The binder covered a stretch of helical surface on a Peptidase M48 domain-containing protein from Planctomycetia, where aromatic and aliphatic side chains lay among charged ones, along with a neighbouring loop rich in aspartate. It was a 90-residue minibinder that faced this site with two helices and its N-terminal loop. No affinity experiments support what follows: the structures and outcomes are all predictions.

Target sequence: MPESAPFPISSEEQRNRLLRIRRLAKTLGFEGLVEYRHVVSNSGGAQYGIGSTSDQDLLVVFAEAFERDADPDDFSLEAILAHERGHQLIVWHSKLSRILARGIELVSEEILASLIGSLIVEREQDRRDLYHKALYEAVAHGIDSTHAIRLLHDLRLLLEKAL

Starting binder: SEPTARELLQILVEPIDFGRRQMSKLKREIAAAGLENEPEGKAQVRRRQDIFDRHVEQVYQYIMRAARAEGNEEVIAEAREVRREYLRNR

Backbone model:
Amino acid sequence: MPESAPFPISSEEQRNRLLRIRRLAKTLGFEGLVEYRHVVSNSGGAQYGIGSTSDQDLLVVFAEAFERDADPDDFSLEAILAHERGHQLIVWHSKLSRILARGIELVSEEILASLIGSLIVEREQDRRDLYHKALYEAVAHGIDSTHAIRLLHDLRLLLEKAL
Amino acid sequence: SEPTARELLQILVEPIDFGRRQMSKLKREIAAAGLENEPEGKAQVRRRQDIFDRHVEQVYQYIMRAARAEGNEEVIAEAREVRREYLRNR
Repeated sequence: MPESAPFPISSEEQRNRLLRIRRLAKTLGFEGLVEYRHVVSNSGGAQYGIGSTSDQDLLVVFAEAFERDADPDDFSLEAILAHERGHQLIVWHSKLSRILARGIELVSEEILASLIGSLIVEREQDRRDLYHKALYEAVAHGIDSTHAIRLLHDLRLLLEKAL
Repeated sequence: SEPTARELLQILVEPIDFGRRQMSKLKREIAAAGLENEPEGKAQVRRRQDIFDRHVEQVYQYIMRAARAEGNEEVIAEAREVRREYLRNR
């Protein structure tokens, strides 16, 4: 199904969304530029990418993230952004960290990003949601979910040392 | 480095709420698409439920292995009850 148009929003609401995204990204420790684009995408609401220059990472957040945040049965905006911060940490550190490199091989980068995200969010509900998303996705892709459980213990130690 | 059987039991308990919320969201999406009573809509619900069932079973088996190695009969009994309750209510 092709991408659908998002609900129209005022210029004021678009600015408010950008300000909220910037605040959350800062709280999560994201390093780089943050953009809001009022479109629906197939990226789950946000996408971490290396920016147009070698010195600047880019996080793009889409309208879908706010639709998901509004649904109590879906992931919060903070959880969505924490997953993308997880990608940033993997990109910056996976070549120098055996735990991250092995994590990519055992469960994939997507699952690993959710596991990392679970360790950096502030709210307990967001931690549980990201953690169980990682376990669910492992099962959905035929990966033994116990790899994700063991990785979480190693990742906790890694993040404490690096931070 | 390895989680205890008790720690694994907590992991088994937590996904019940996540699974319930994810199933609720899927069912609402299917209904909004008009597929609630269609074979393909029913198949999507069944497939997603099967994935959650397999997740629960994988964690359950991990708990049982850990609990047997520890000799922890209390965790064995609790894990069986959690699994039974999940299967009854899903």

Each trial made one substitution in the parent sequence, meaning the best design up to that point, and was compared with it.

## Trial 1: S24Y

Ser24, on the binder's first helix, hydrogen-bonded to Asp73 in the target's acidic loop. Tyrosine here was predicted to weaken binding greatly. It only grazed Asp73, probably because its hydroxyl sat too far from the backbone to reproduce serine's short-range bond.

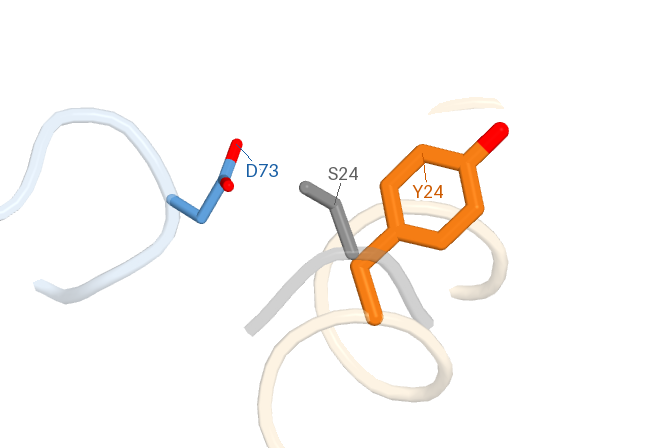
S24Y beside target Asp73, with the old side chain in gray, the new one in orange and the target in blue. Only one of the repeated predictions is pictured each time, with dashes for its possible hydrogen bonds; the discussion ignores those that don't recur across predictions.

## Trial 2: K25E

This substitution reversed the charge of the binder's Lys25, which lay against target Asp74 in a salt bridge. The variant was far less likely to bind, by the model, and could not be placed reliably on the target. A carboxylate facing a cluster of aspartates would plausibly turn attraction into repulsion.

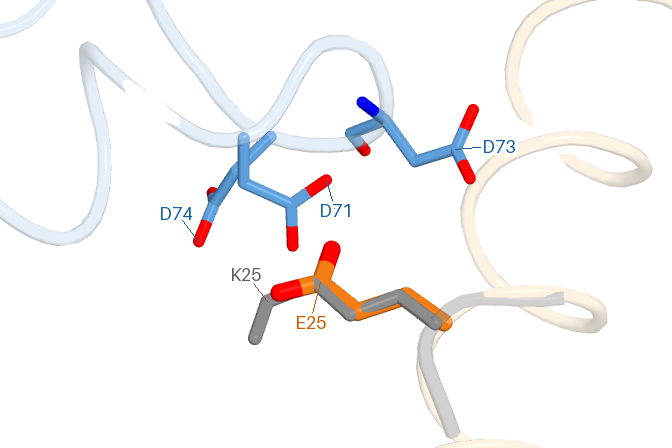
K25E laid onto the parent's pose, near target Asp71, Asp73 and Asp74.

## Trial 3: F52M

Phe52, on the binder's second helix, rested against target Tyr136. With methionine, the modelled interaction got weaker. Met52 hardly reached the tyrosine, and although binder Phe18 gained contact with that ring, binder Pro3 left target His153. A flexible chain probably covered Tyr136 less well than a broad aromatic ring had.

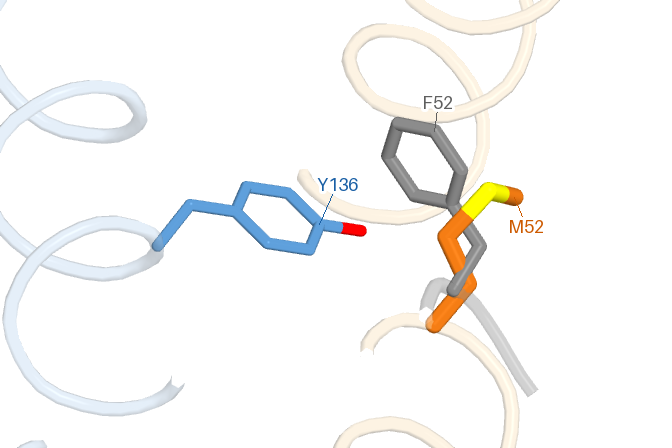
F52M next to target Tyr136.

## Trial 4: P3G

In the binder's N-terminal loop, Pro3 leaned on target His153. Replacing it with glycine was expected to reduce affinity sharply. Gly3 had no consistent contact with the target. Losing the side chain while loosening the backbone may have made this end of the binder harder to hold in place.

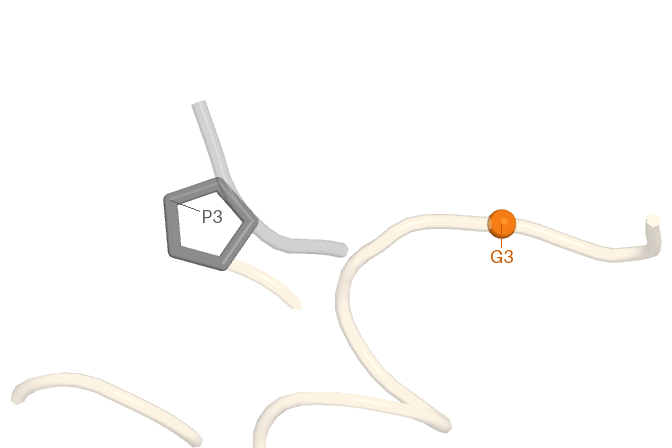
P3G, with the old binder laid onto the new pose and no target residue near enough to draw.

## Trial 5: R28W

The binder's Arg28 formed salt bridges with target Asp71 and Asp73. Tryptophan was predicted to diminish binding severely. No dependable bound arrangement emerged, but a bulky neutral ring would presumably be a poor replacement for a positive group shared between carboxylates.

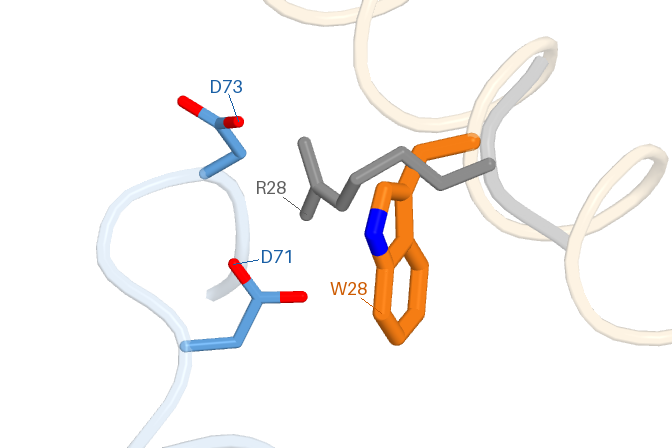
R28W laid onto the parent's pose, beside target Asp71 and Asp73.

## Trial 6: R21Q

Arg21 of the binder lay along target Asp73 and made a salt bridge to Asp129 on the adjacent target helix. The modelled interaction became much weaker with glutamine, and the binder's placement was uncertain. Losing the charge may have removed an anchor that this parent sequence depended on.

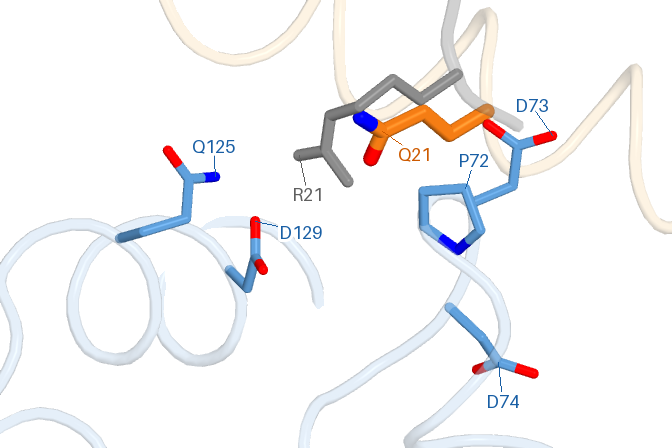
R21Q among target Pro72, Asp73, Asp74, Gln125 and Asp129.

## Trial 7: I51Y

The binder's Ile51 sat on a nonpolar patch formed by target Tyr136, Val139 and Ala140. A tyrosine was expected to reduce affinity by a wide margin. Yet Tyr51 kept those neighbours and added hydrogen bonds to the backbone of Val139 and Ala140, so the local contacts did not explain the result. Binder Phe18 did lose touch with target Asp129 and Lys133, suggesting that the larger ring disturbed the fit elsewhere.

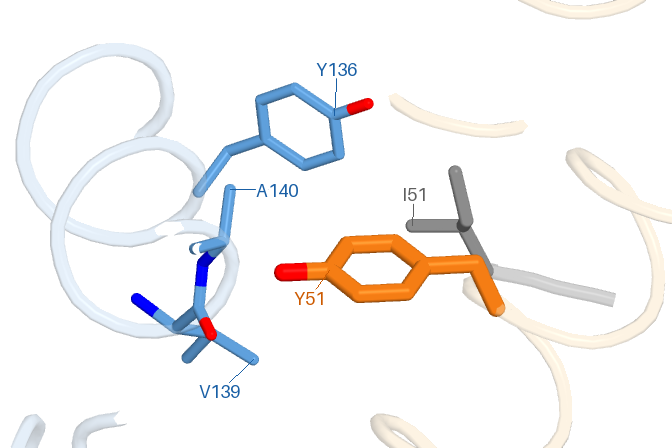
I51Y with target Tyr136, Val139 and Ala140.

## Trial 8: F18H

Phe18, on the binder's first helix, nestled among target Phe75, Asp129, His132 and Lys133. By the model, histidine left the design much less likely to bind. There was no trustworthy pose to inspect, though a smaller, more polar ring probably filled this space between loop and helix poorly.

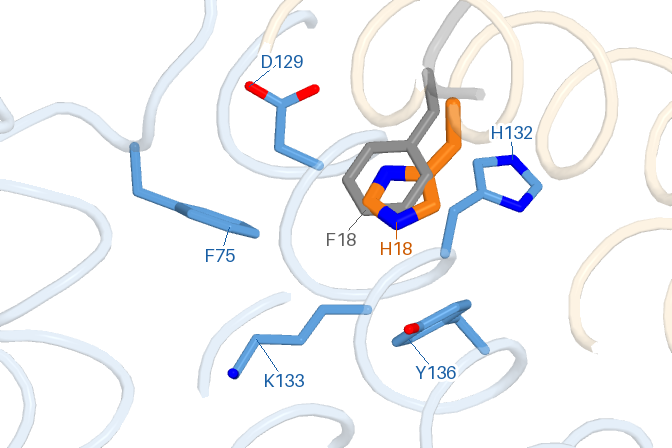
F18H laid onto the parent's pose, amid target Phe75, Asp129, His132, Lys133 and Tyr136.

## Trial 9: Q22L

The parent sequence was still the starting binder, whose Gln22 only brushed target Asp73 and Phe75. Leucine was predicted to strengthen binding, and Q22L was carried forward. Leu22 settled against target Tyr136, as did binder Phe18, while binder Arg21 gained hydrogen bonds to the backbone of target Pro72 and Asp74. Exchanging an underused amide for a hydrocarbon side chain likely extended the hydrophobic cluster around Tyr136.

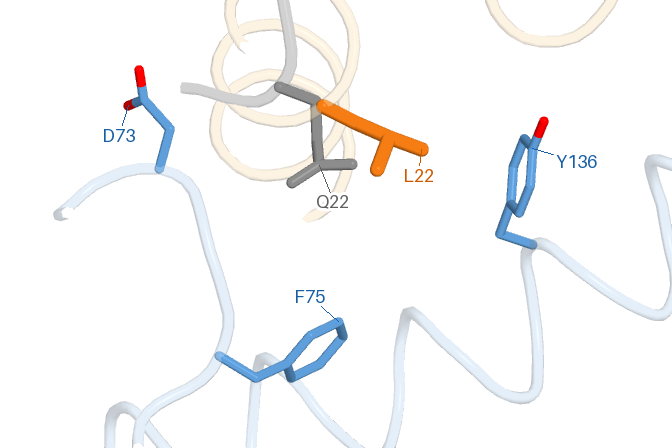
Q22L near target Asp73, Phe75 and Tyr136.

## Trial 10: F52M

The binder's Phe52, still touching target Tyr136, was changed to methionine again, now with Leu22 present. This was predicted to weaken binding greatly. Met52 stayed against the tyrosine, but binder Arg21 lost its bonds to the backbone of target Pro72 and Asp74. Both methionine trials suggested that the shape or rigidity of the phenyl ring mattered beyond simply reaching Tyr136.

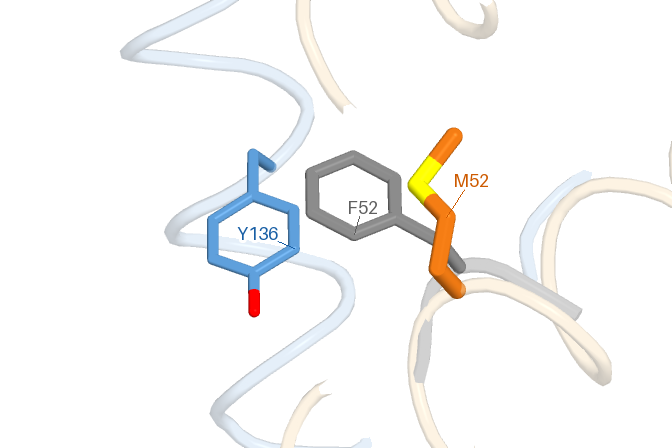
F52M alongside target Tyr136.

## Trial 11: P3L

In the Q22L parent sequence, binder Pro3 had no lasting target contact. Leucine left the expected affinity about the same and was not kept. Leu3 reached target His153, and binder Tyr62 gained a hydrogen bond to target Arg150. Set beside the glycine result, this hinted that some side-chain bulk mattered more than proline itself, although the parents differed.

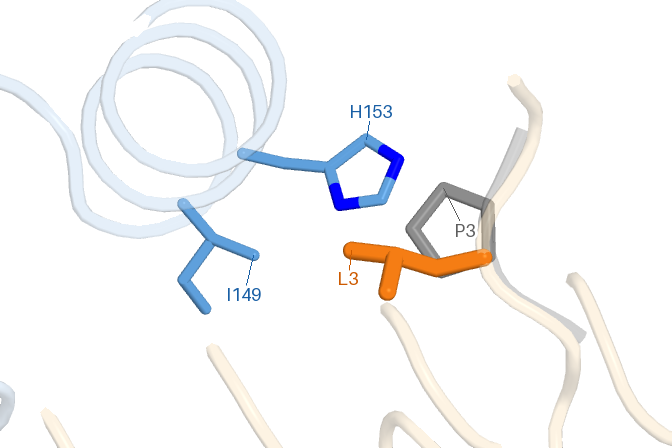
P3L near target Ile149 and His153.

## Trial 12: F18Y

The binder's Phe18 was now surrounded by target Phe75, His132, Lys133 and Tyr136. Adding a hydroxyl to its ring was predicted to diminish binding. Tyr18 lost Lys133 but retained the other contacts. Like histidine, it may have been too polar for this enclosed position.

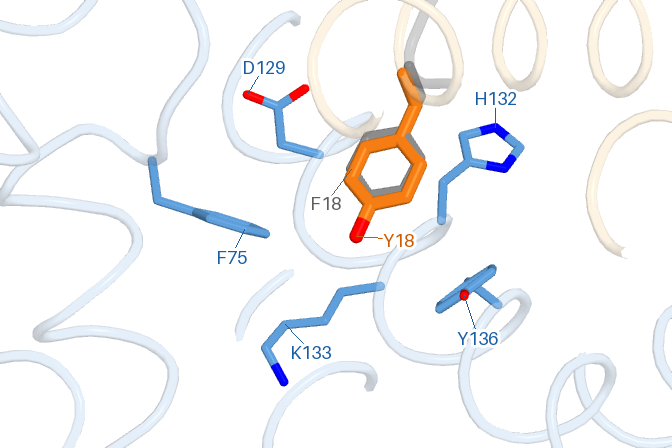
F18Y among target Phe75, Asp129, His132, Lys133 and Tyr136.

## Trial 13: R21H

Here binder Arg21 touched target Asp73, paired with Asp129 and hydrogen-bonded to the backbone of Pro72 and Asp74. With histidine the modelled interaction got far weaker, and no reliable pose was found. Being shorter and mostly neutral, histidine probably could not bridge the loop and helix as arginine had.

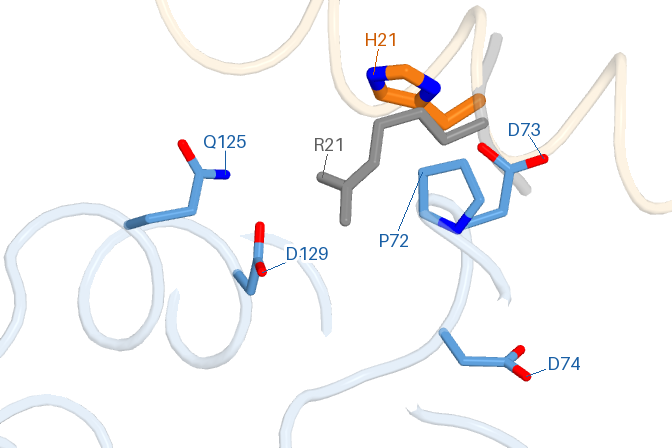
R21H with target Pro72, Asp73, Asp74, Gln125 and Asp129.

## Trial 14: P15S

Pro15 sat within the binder's first helix, against target His132. Serine was predicted to boost binding strongly, and P15S joined Q22L in the parent sequence. Ser15 hydrogen-bonded to His132. Elsewhere, binder Arg65 gained a hydrogen bond to target Thr146, while binder Arg21 lost its bond to the target's Asp74 backbone. The benefit may have come from the new polar contacts, from restoring the helical backbone NH that proline lacks, or from both.

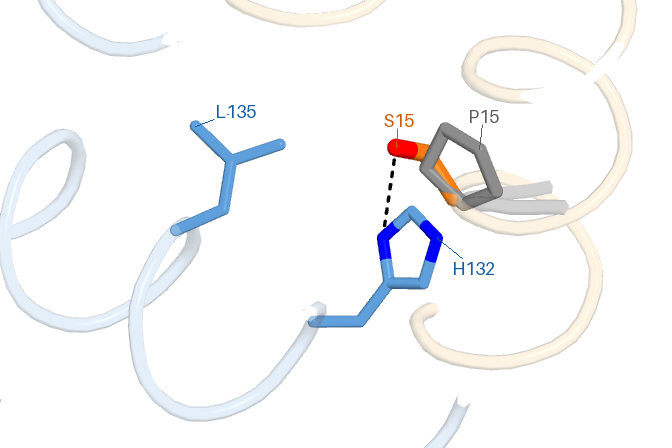
P15S beside target His132 and Leu135.

## Trial 15: R21H

Histidine again replaced binder Arg21, which in the Ser15 parent sequence lay against target Asp73 and paired with Asp129. Predicted binding was essentially unchanged, and arginine stayed. His21 touched and hydrogen-bonded to Asp73, binder Arg28 also came to rest against that aspartate, and binder Gln58 gained a hydrogen bond to target Asp144. Only P15S separated this variant from that of trial 13, so Ser15 may have secured the interface enough to make the Asp129 salt bridge dispensable.

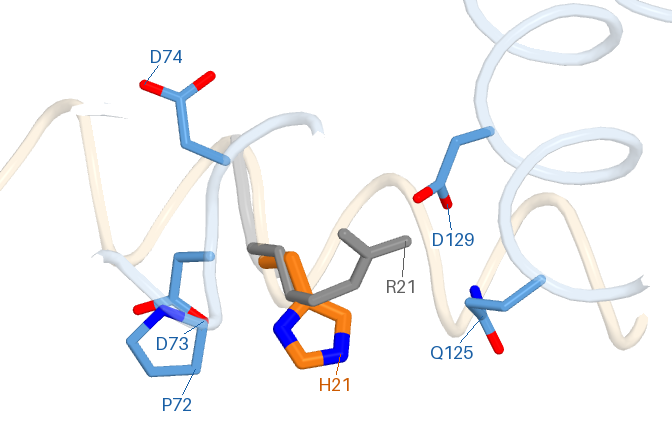
R21H near target Pro72, Asp73, Asp74, Gln125 and Asp129.

## Trial 16: Q58Y

Gln58, on the binder's second helix, lay against target Ser145 and hydrogen-bonded to its side chain and backbone. The tyrosine variant was about as likely to bind, by the model, and was not adopted. Tyr58 rested on target Asp144 and Ser145 without those hydrogen bonds. Binder His55 gained packing against Ser145, while binder Arg65 lost its bond to target Thr146. Added packing seemed to roughly offset the lost polar contacts.

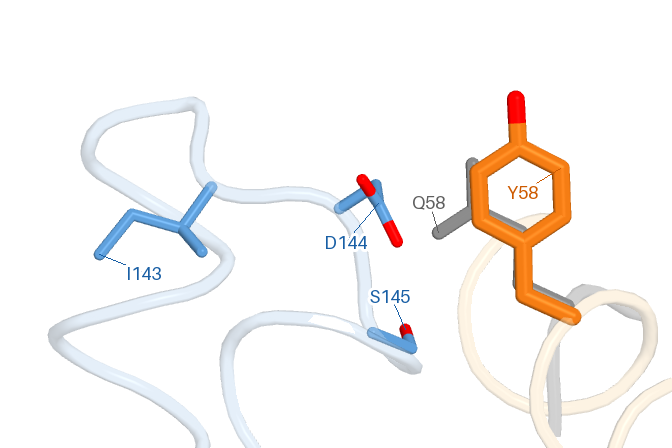
Q58Y with target Ile143, Asp144 and Ser145.

## What the predictions favored

The best design carried Q22L and P15S, which together were expected to enhance affinity greatly over the start, and its interface was modelled with confidence.

Final binder: SEPTARELLQILVESIDFGRRLMSKLKREIAAAGLENEPEGKAQVRRRQDIFDRHVEQVYQYIMRAARAEGNEEVIAEAREVRREYLRNR

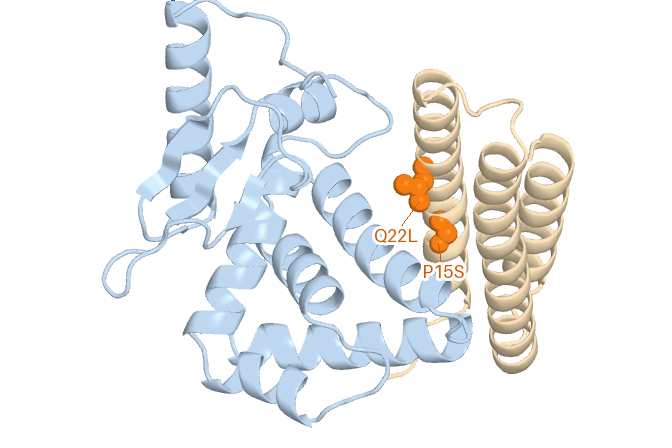
The final complex, with the target in pale blue, the binder in pale orange and the Q22L and P15S side chains as orange spheres.

At the centre of the site, the predictions favored nonpolar side chains around target Tyr136, supplied by binder Phe18, Leu22, Ile51 and Phe52. Next to that cluster, a small hydrogen-bonding residue at binder position 15 suited target His132 better than proline. Facing the target's acidic loop, they favored positive charge at binder positions 25 and 28 and a short serine at 24. Arginine was the safer choice at 21, with histidine tolerated only once Ser15 was present.

The binder's edge positions allowed some latitude, accepting proline or leucine at 3 and glutamine or tyrosine at 58. The predictions argued against glycine at 3, polar rings at 18, methionine at 52, an acid at 25, and bulky aromatics at 24, 28 or 51, even when the new ring offered extra hydrogen bonds.